The target is a CRISPR-associated protein from the Bacteroidota/Chlorobiota group, or possibly one domain of it: MLINFSNHLVKDWSDAQLEDARKIYKKLHDIPFPNVDPNADTEDILKLSEQYSSYISKLILKSEDKKNAVHVMGEHSLIFAVVSLLQKNDITCIVSTTERNSEINGNEKISKFNFVRFREYPKNV

The starting binder is a nanobody of 114 residues: QVQLVESGGGLVQVGGSLRLSCVVSGSTDIPLQWGWYRQAPGKRREMVADIYLLGFTMYAGSVKGRFTISRDNAKKTSYLQMNNVKPEDTGVYYCRLYSGGEYWGQGTQVTVSS

Structure prediction before any mutation:
């Protein structure tokens, strides 16, 4: 099972991103990334990360699939805390990489971000 | 298709209490995060309270200890209990939902009078 912990929901993934995910994972499950209050302090982020990592860990542990991972994208401080906690429980965390393709249309610069690959978050850093 | 409807706004005296409700319709998902925001005339919309998955809550400093956010997943409803209200609590209150997307209500007016 791949848990998509991000605000780019699976229904909005490109065909390339869907194809790459389905080569490895039998189930795709969205958990929208929370809207983190910019005024929240570090202790608030730690408490929030403990809730989400515990919930995500329980879903992964109940999975009967051989391959399980958590796709994590969102606010940087919460990402760091959640990935750290999940990795302590030997849960694989991944991210999507993109390339920026910029086009000039008249006087406007238009940027498009295209999915390239999944990348595993480094462990034991 | 997904609709949020706020209710419970109105006139309240300083030091009084008011309970706002927000009901979601047209969704099959359990809401993962509810928020309440407010906007006073001439000011930016500000966060008042959030309630997350498993019941963790955050509050704006100006409302801590006076307001309580809660949720009822069976009723698809969020509540904002406003106690010991102050004149600065006057404004339009909006509920916000994260449930497979971001959704906003139309708002309910709260007016605190002396």
């Amino acid at each position: 099972m791949l848990i998509n912990f991000s605000n780019h929901l699976v229904k909005d993934w490109s065909d390339a991103q869907l194809e790459d995910a389905r080569k490895i994972y039998k189930k795709l499950h969205d958990i929208p990334f929370p809207n983190v209050d910019p005024n929240a302090d570090t202790e608030d982020i730690l408490k929030l990360s403990e809730q989400y990592s515990s919930y995500i860990s329980k879903l992964i542990l109940k999975s009967e699939d051989k391959k399980n991972a958590v796709h994590v994208m969102g606010e940087h401080s919460l990402i760091f805390a959640v990935v750290s906690l999940l990795q302590k429980n030997d849960i694989t965390c991944i991210v999507s990489t993109t390339e920026r393709n910029s086009e000039i249309n008249g006087n406007e610069k238009i940027s498009k971000f295209n999915f390239v690959r999944f990348r595993e978050y480094p462990k034991n850093v | 298709q997904v609709q949020l409807v706020e209710s419970g706004g109105g006139l309240v005296q300083v030091g009084g209490s008011l309970r706002l409700s927000c009901v979601v319709s047209g969704s099959t998902d359990i809401p993962l995060q509810w928020g309440w925001y407010r906007q006073a005339p001439g000011k930016r919309r500000e966060m008042v309270a959030d309630i997350y998955l498993l019941g963790f809550t955050m509050y704006a400093g100006s409302v801590k200890g006076r307001f309580t956010i809660s949720r009822d997943n069976a009723k698809k409803t969020s509540y904002l209990q406003m106690n010991n209200v102050k004149p600065e609590d006057t404004g339009v209150y909006y509920c916000r939902l994260y449930s497979g997307g971001e959704y906003w209500g139309q708002g309910t007016q709260v007016t605190v009078s002396s």

The site combines a helical face (target Asp44, Lys47, Leu48, Gln51, Tyr52 and Tyr55), a short strand (His29 to Ile31) and loop residues (Leu9, Pro32, Pro34 to Asp37, and Ala40). Numbering is sequential along each chain rather than by an antibody scheme, and all mutations are in the binder.

Every structure and effect here comes from comparing computed models, not from measurement. Each variant is built on and compared with the working design, the best so far.

## Variant 1

Problem: Leu32Tyr, Leu53Ile and Thr57Ala come together. Leu32 in CDR1 touches target Ile31 and Pro32. In CDR2, Leu53 meets target Tyr52 and Tyr55, and Thr57 has no steady contact. Label the predicted binding change as gain, loss or neutral.

Solution: A large gain, and all three carry forward. Tyr32 additionally reaches target Tyr55, Ile53 keeps both partners, and Ala57 stays uninvolved. The binder's Leu54 backbone gains a hydrogen bond to target Gln51, and Phe56 now meets target Asp44. The larger ring at 32 may help, but no mutation is isolated.

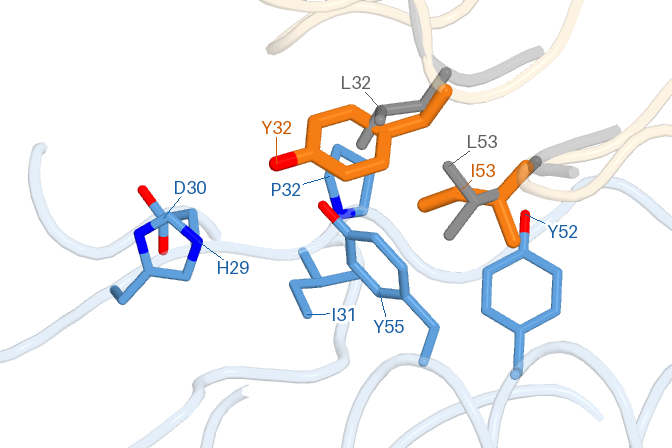
Leu32Tyr and Leu53Ile near target Ile31, Pro32, Tyr52 and Tyr55, with old side chains gray, new ones orange and target residues blue. These views use one predicted model apiece and draw its polar contacts as dashes; only those that persist from model to model count as bonds in the text.

## Variant 2

Problem: Tyr32Phe, Leu54Phe and Tyr98Asn come together. Tyr32 touches target Ile31, Pro32 and Tyr55; Leu54, target Gln51 and Tyr55; and Tyr98 in CDR3, target Asn35. True or false: this variant is predicted to bind less tightly.

Solution: True. Phe32 loses target Tyr55, Phe54 loses target Gln51, and Asn98 trades its packing for a hydrogen bond to the target Phe33 backbone. The binder's Phe56 backbone also stops bonding to target Gln51. Any of these losses could contribute.

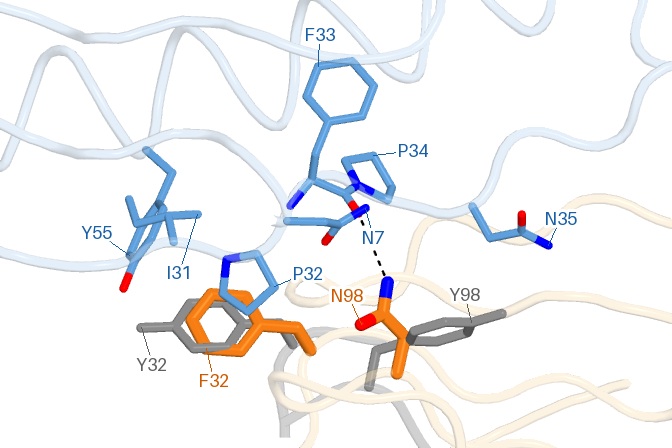
Tyr32Phe and Tyr98Asn near target Pro32, Phe33, Asn35 and Tyr55.

## Variant 3

Problem: Tyr52Asp, Leu54Gly and Met58Ile all alter CDR2. Binder Tyr52 lies against target Pro34, Leu48 and Tyr52 and hydrogen-bonds to the target Asn35 backbone. Leu54 touches target Gln51 and Tyr55, and Met58 touches target Ala40, Asp44 and Leu48. Is the variant predicted to bind the target worse?

Solution: Yes, far worse, with no reliable placement of the binder. Losing so much nonpolar surface is a plausible cause.

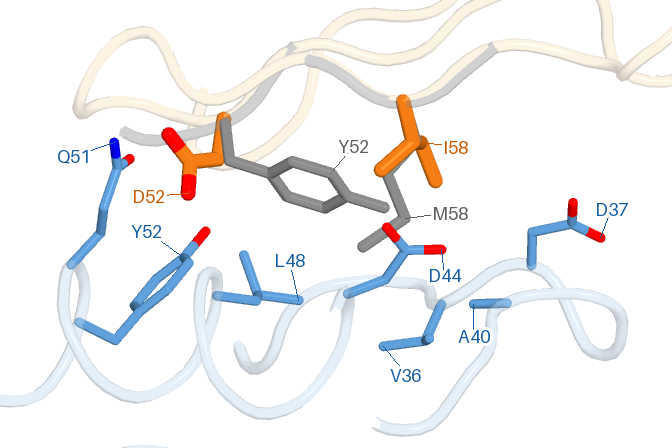
Tyr52Asp and Met58Ile laid onto the earlier pose, near target Ala40, Asp44, Leu48 and Tyr52.

## Variant 4

Problem: Tyr52Arg alone replaces the ring touching target Pro34, Asn35, Leu48 and Tyr52. Is modelled binding worse?

Solution: Yes, much worse, and the docking is uncertain. A flexible, charged chain probably suits this largely hydrophobic patch poorly.

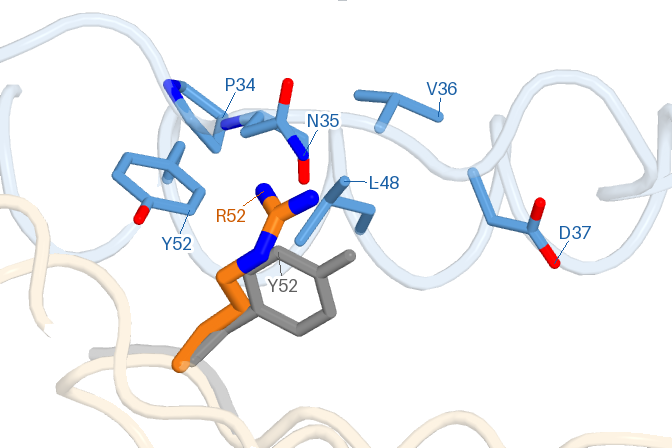
Tyr52Arg laid onto the earlier pose, near target Pro34, Asn35, Leu48 and Tyr52.

## Variant 5

Problem: Leu54Asn and Gly55Ser accompany Tyr52Arg. Leu54 contacts target Gln51 and Tyr55, while Gly55 only grazes target Gln51. Going by predicted binding, would you regret ordering this variant?

Solution: Probably; it fares far worse and has no dependable pose. Tyr52Arg alone does the same, so little is learned about its companions.

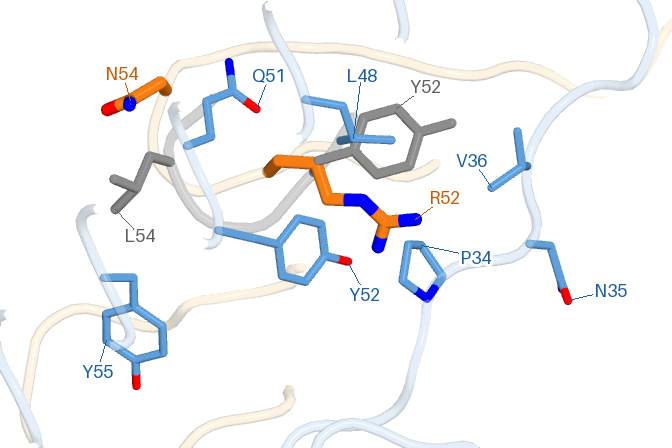
Tyr52Arg and Leu54Asn near target Pro34, Leu48, Gln51 and Tyr55.

## Variant 6

Problem: Phe56Tyr alters a CDR2 ring resting on target Asp44, Lys47, Leu48 and Gln51. Is the predicted effect a gain, a loss or neutral?

Solution: A gain, and Tyr56 joins the working design. It keeps most of the packing and the backbone bond to target Gln51, and adds a hydrogen bond to target Asp44. Pairing the new hydroxyl with that carboxylate likely explains the benefit.

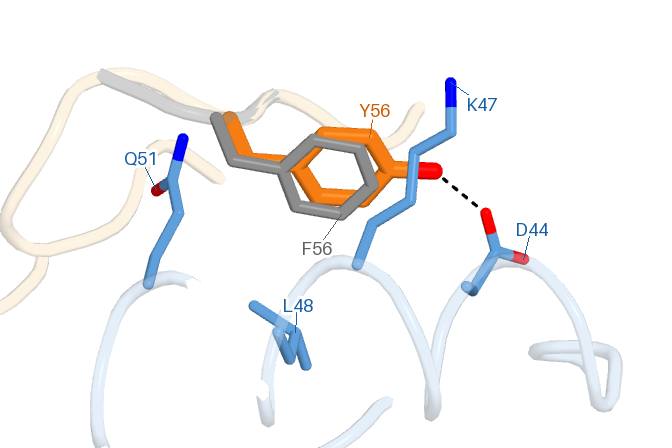
Phe56Tyr beside target Asp44, Lys47, Leu48 and Gln51.

## Variant 7

Problem: Gly55Val adds a branched side chain where the binder brushes target Gln51. True or false: predicted binding weakens.

Solution: True. The Val55 backbone bonds to target Gln51, but binder Tyr32 loses all three partners, while Ile30 and Pro31 pick up target Pro32 and Tyr55, respectively. Glycine may permit a backbone shape that valine resists.

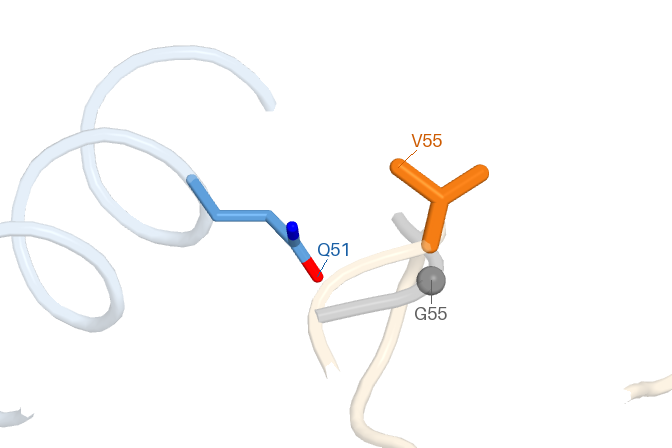
Gly55Val beside target Gln51.

## Variant 8

Problem: Leu54Asn changes a residue now packing only against target Gln51. Is the variant expected to bind the target worse?

Solution: Yes. Asn54 adds a hydrogen bond to the target Gln51 backbone, but CDR1 rearranges as in variant 7. The new bond apparently cannot offset the loss of Tyr32's contacts.

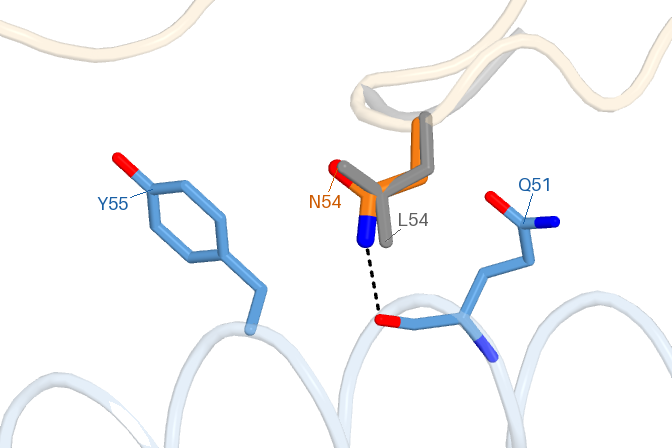
Leu54Asn near target Gln51 and Tyr55.

## Variant 9

Problem: Ile53Ser, Gly55Gln and Gly100Ser come together. Ile53 meets target Tyr52 and Tyr55, Gly55 grazes target Gln51, and Gly100 in CDR3 skims target Leu9 and Pro32. Is computed binding worse?

Solution: Yes, far worse, with no trustworthy pose. Removing hydrophobic cover from the two target tyrosines may matter, though the effects cannot be separated.

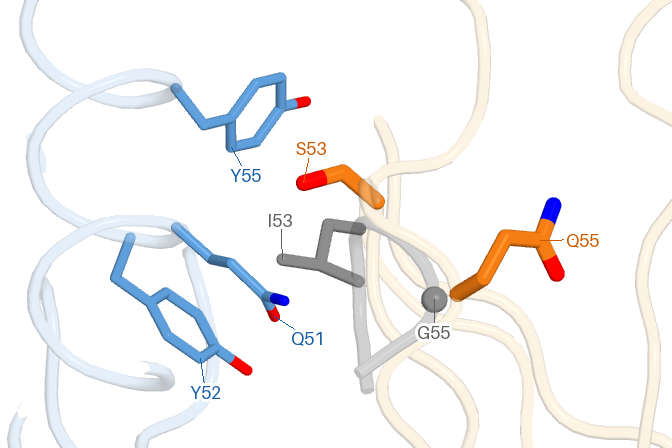
Ile53Ser and Gly55Gln near target Gln51, Tyr52 and Tyr55.

## Variant 10

Problem: Leu54Ile reshapes the side chain against target Gln51. Would the binding prediction make you regret ordering it?

Solution: Not really; it is about level, and Leu54 stays. The pose shifts, and Ile54 additionally meets target Tyr52 and Tyr55, but CDR1 loses contacts with target Ile31, Pro34 and Tyr55. Gains and losses seem to cancel.

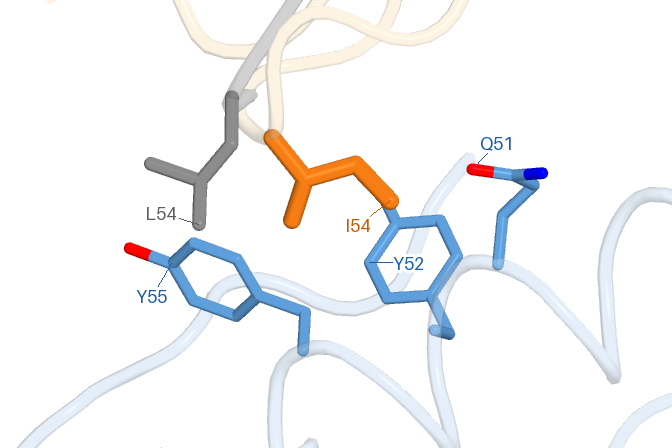
Leu54Ile near target Gln51, Tyr52 and Tyr55, with the old binder laid onto the new pose.

## Variant 11

Problem: Ile30Thr changes a CDR1 residue that scarcely reaches target Tyr55. Label the predicted effect as gain, loss or neutral.

Solution: Neutral, so Ile30 stays. Thr30 makes no lasting contact, and there was probably little to lose.

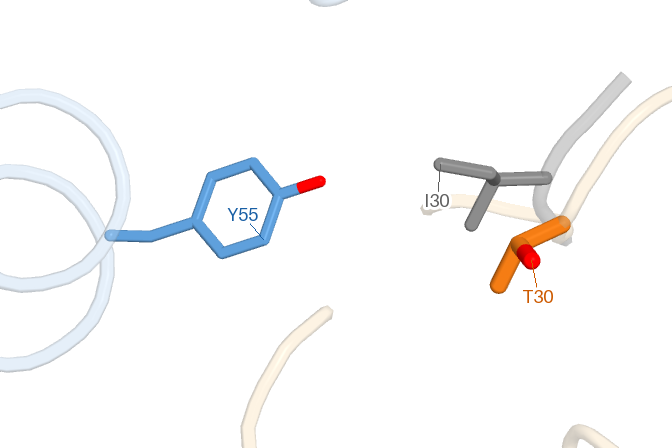
Ile30Thr near target Tyr55.

## Variant 12

Problem: Met58Asn replaces the side chain spanning target Ala40, Asp44 and Leu48. True or false: the variant is modelled as binding less tightly.

Solution: True, by a wide margin, and its placement is unreliable. A short polar amide probably cannot cover the nonpolar surface of target Ala40 and Leu48.

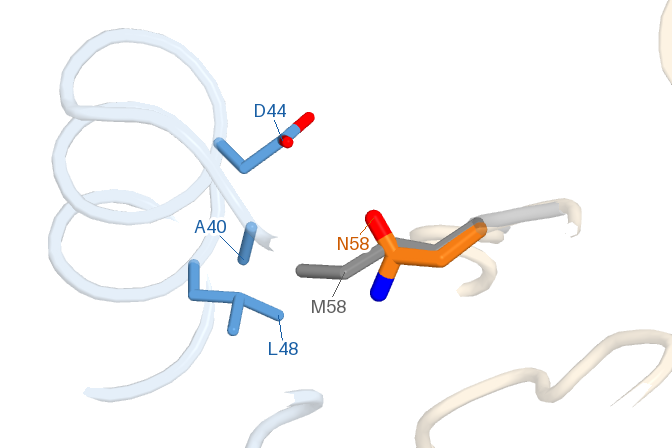
Met58Asn laid onto the earlier pose, near target Ala40, Asp44 and Leu48.

## Variant 13

Problem: Tyr32Glu replaces the ring against target Ile31, Pro32 and Tyr55. Is predicted binding to the target worse?

Solution: Yes, far worse. Glu32 retains only target Pro32. Losing the ring and placing a charge on a hydrophobic patch likely both hurt.

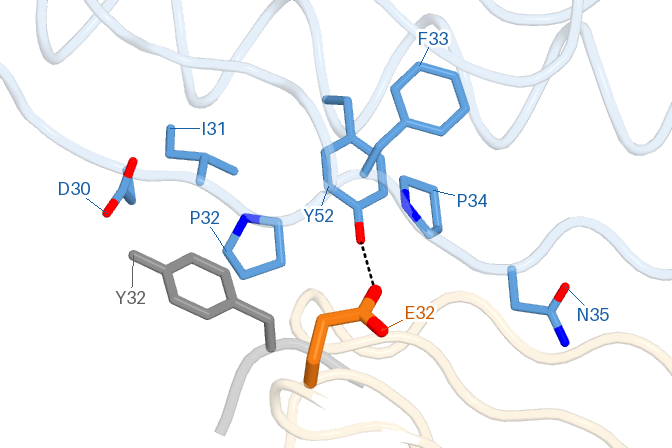
Tyr32Glu near target Asp30, Ile31 and Pro32.

## Variant 14

Problem: Tyr52Arg is now made alongside Tyr56, with binder Tyr52 still touching target Pro34, Asn35, Leu48 and Tyr52. Is expected binding worse?

Solution: Yes, far worse, again without a credible pose. The extra bond from Tyr56 apparently cannot make up for this ring.

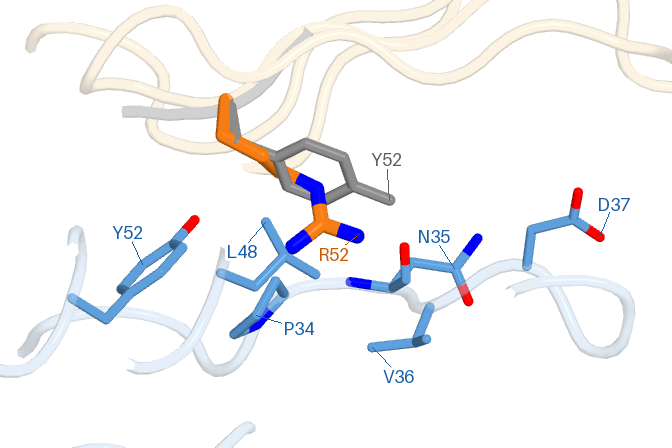
Tyr52Arg laid onto the earlier pose, near target Pro34, Asn35, Leu48 and Tyr52.

## Variant 15

Problem: Gly100Leu adds a side chain where CDR3 skims target Leu9 and Pro32. On predicted binding, is this an order you would regret?

Solution: No, it is an improvement, and Leu100 carries forward. It packs against target Leu9, Asp30 and Pro32, probably filling space that glycine leaves empty.

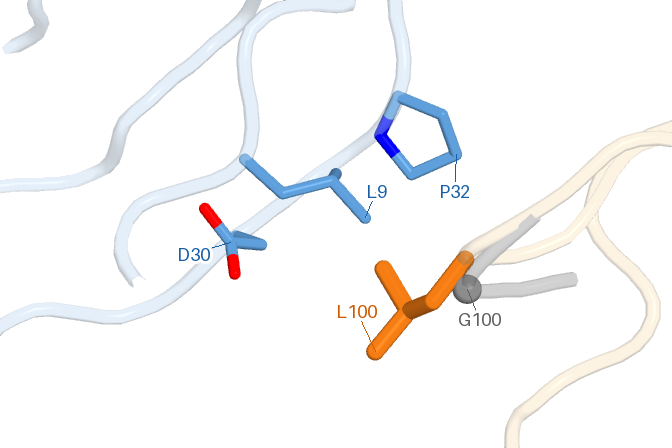
Gly100Leu beside target Leu9, Asp30 and Pro32.

## Variant 16

Problem: Met58Leu alters the contact with target Ala40, Asp44 and Leu48. Is the computed effect a gain, a loss or neutral?

Solution: Neutral, and Met58 stays. Leu58 touches only target Asp44, so the contacts do not explain the tie. Given the Met58Asn result, nonpolar character may matter more than exact fit.

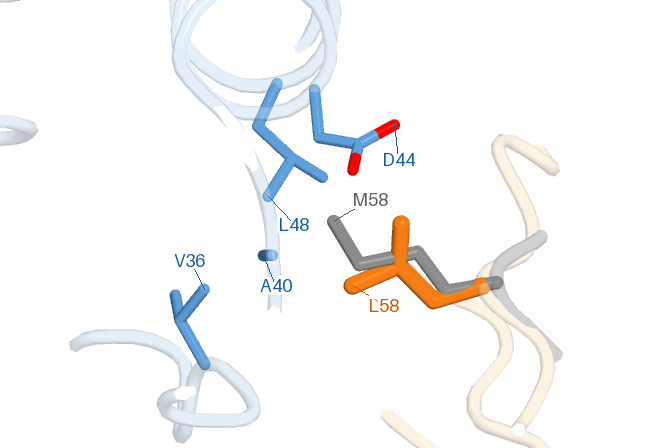
Met58Leu near target Ala40, Asp44 and Leu48.

## Variant 17

Problem: Ile30Val shortens the residue grazing target Tyr55. True or false: predicted binding is weaker.

Solution: False; it is roughly equal, and Ile30 stays. Val30 remains peripheral, and a new hydrogen bond from binder Tyr32 to the target Asp30 backbone brings no evident benefit.

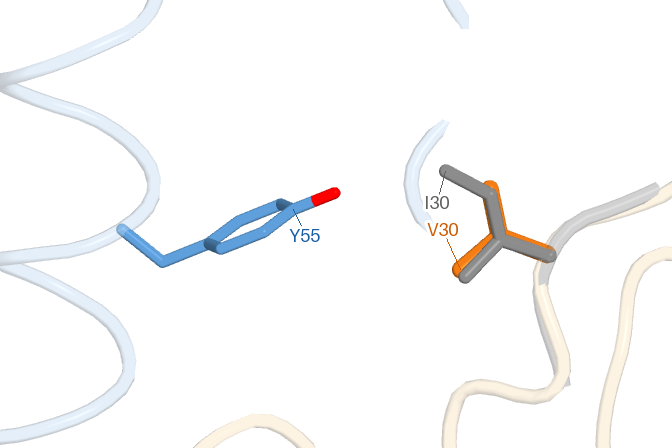
Ile30Val near target Tyr55.

## The resulting design

Variant 15 is best overall, carrying Leu32Tyr, Leu53Ile, Phe56Tyr, Thr57Ala and Gly100Leu. Its interface is confidently modelled, and it is predicted to bind far better than the starting nanobody.

Its sequence is: QVQLVESGGGLVQVGGSLRLSCVVSGSTDIPYQWGWYRQAPGKRREMVADIYILGYAMYAGSVKGRFTISRDNAKKTSYLQMNNVKPEDTGVYYCRLYSLGEYWGQGTQVTVSS

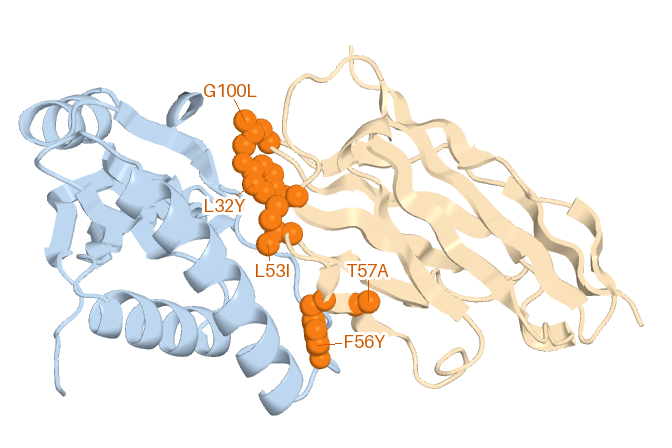
The final complex, with the target pale blue, the binder pale orange and the side chains changed from the start as orange spheres.

## What this target wants

The predictions favor aromatic and nonpolar side chains, supported by well-placed hydrogen bonds. In CDR2, they favor tyrosine at 52 for target Pro34, Asn35, Leu48 and Tyr52, tyrosine at 56 to pair with target Asp44, and methionine or leucine at 58. Isoleucine at 53, leucine or isoleucine at 54 and glycine at 55 complete the fit against the helix.

Beyond CDR2, they favor tyrosine at 32, bridging target Ile31, Pro32 and Tyr55, and leucine at 100, reaching target Leu9, Asp30 and Pro32. Binder position 30 tolerates valine or threonine.

The models disfavor arginine at 52, glutamate at 32, asparagine at 54 or 58, and valine at 55. They also suggest that an extra hydrogen bond is a poor trade when it costs Tyr32 its packing.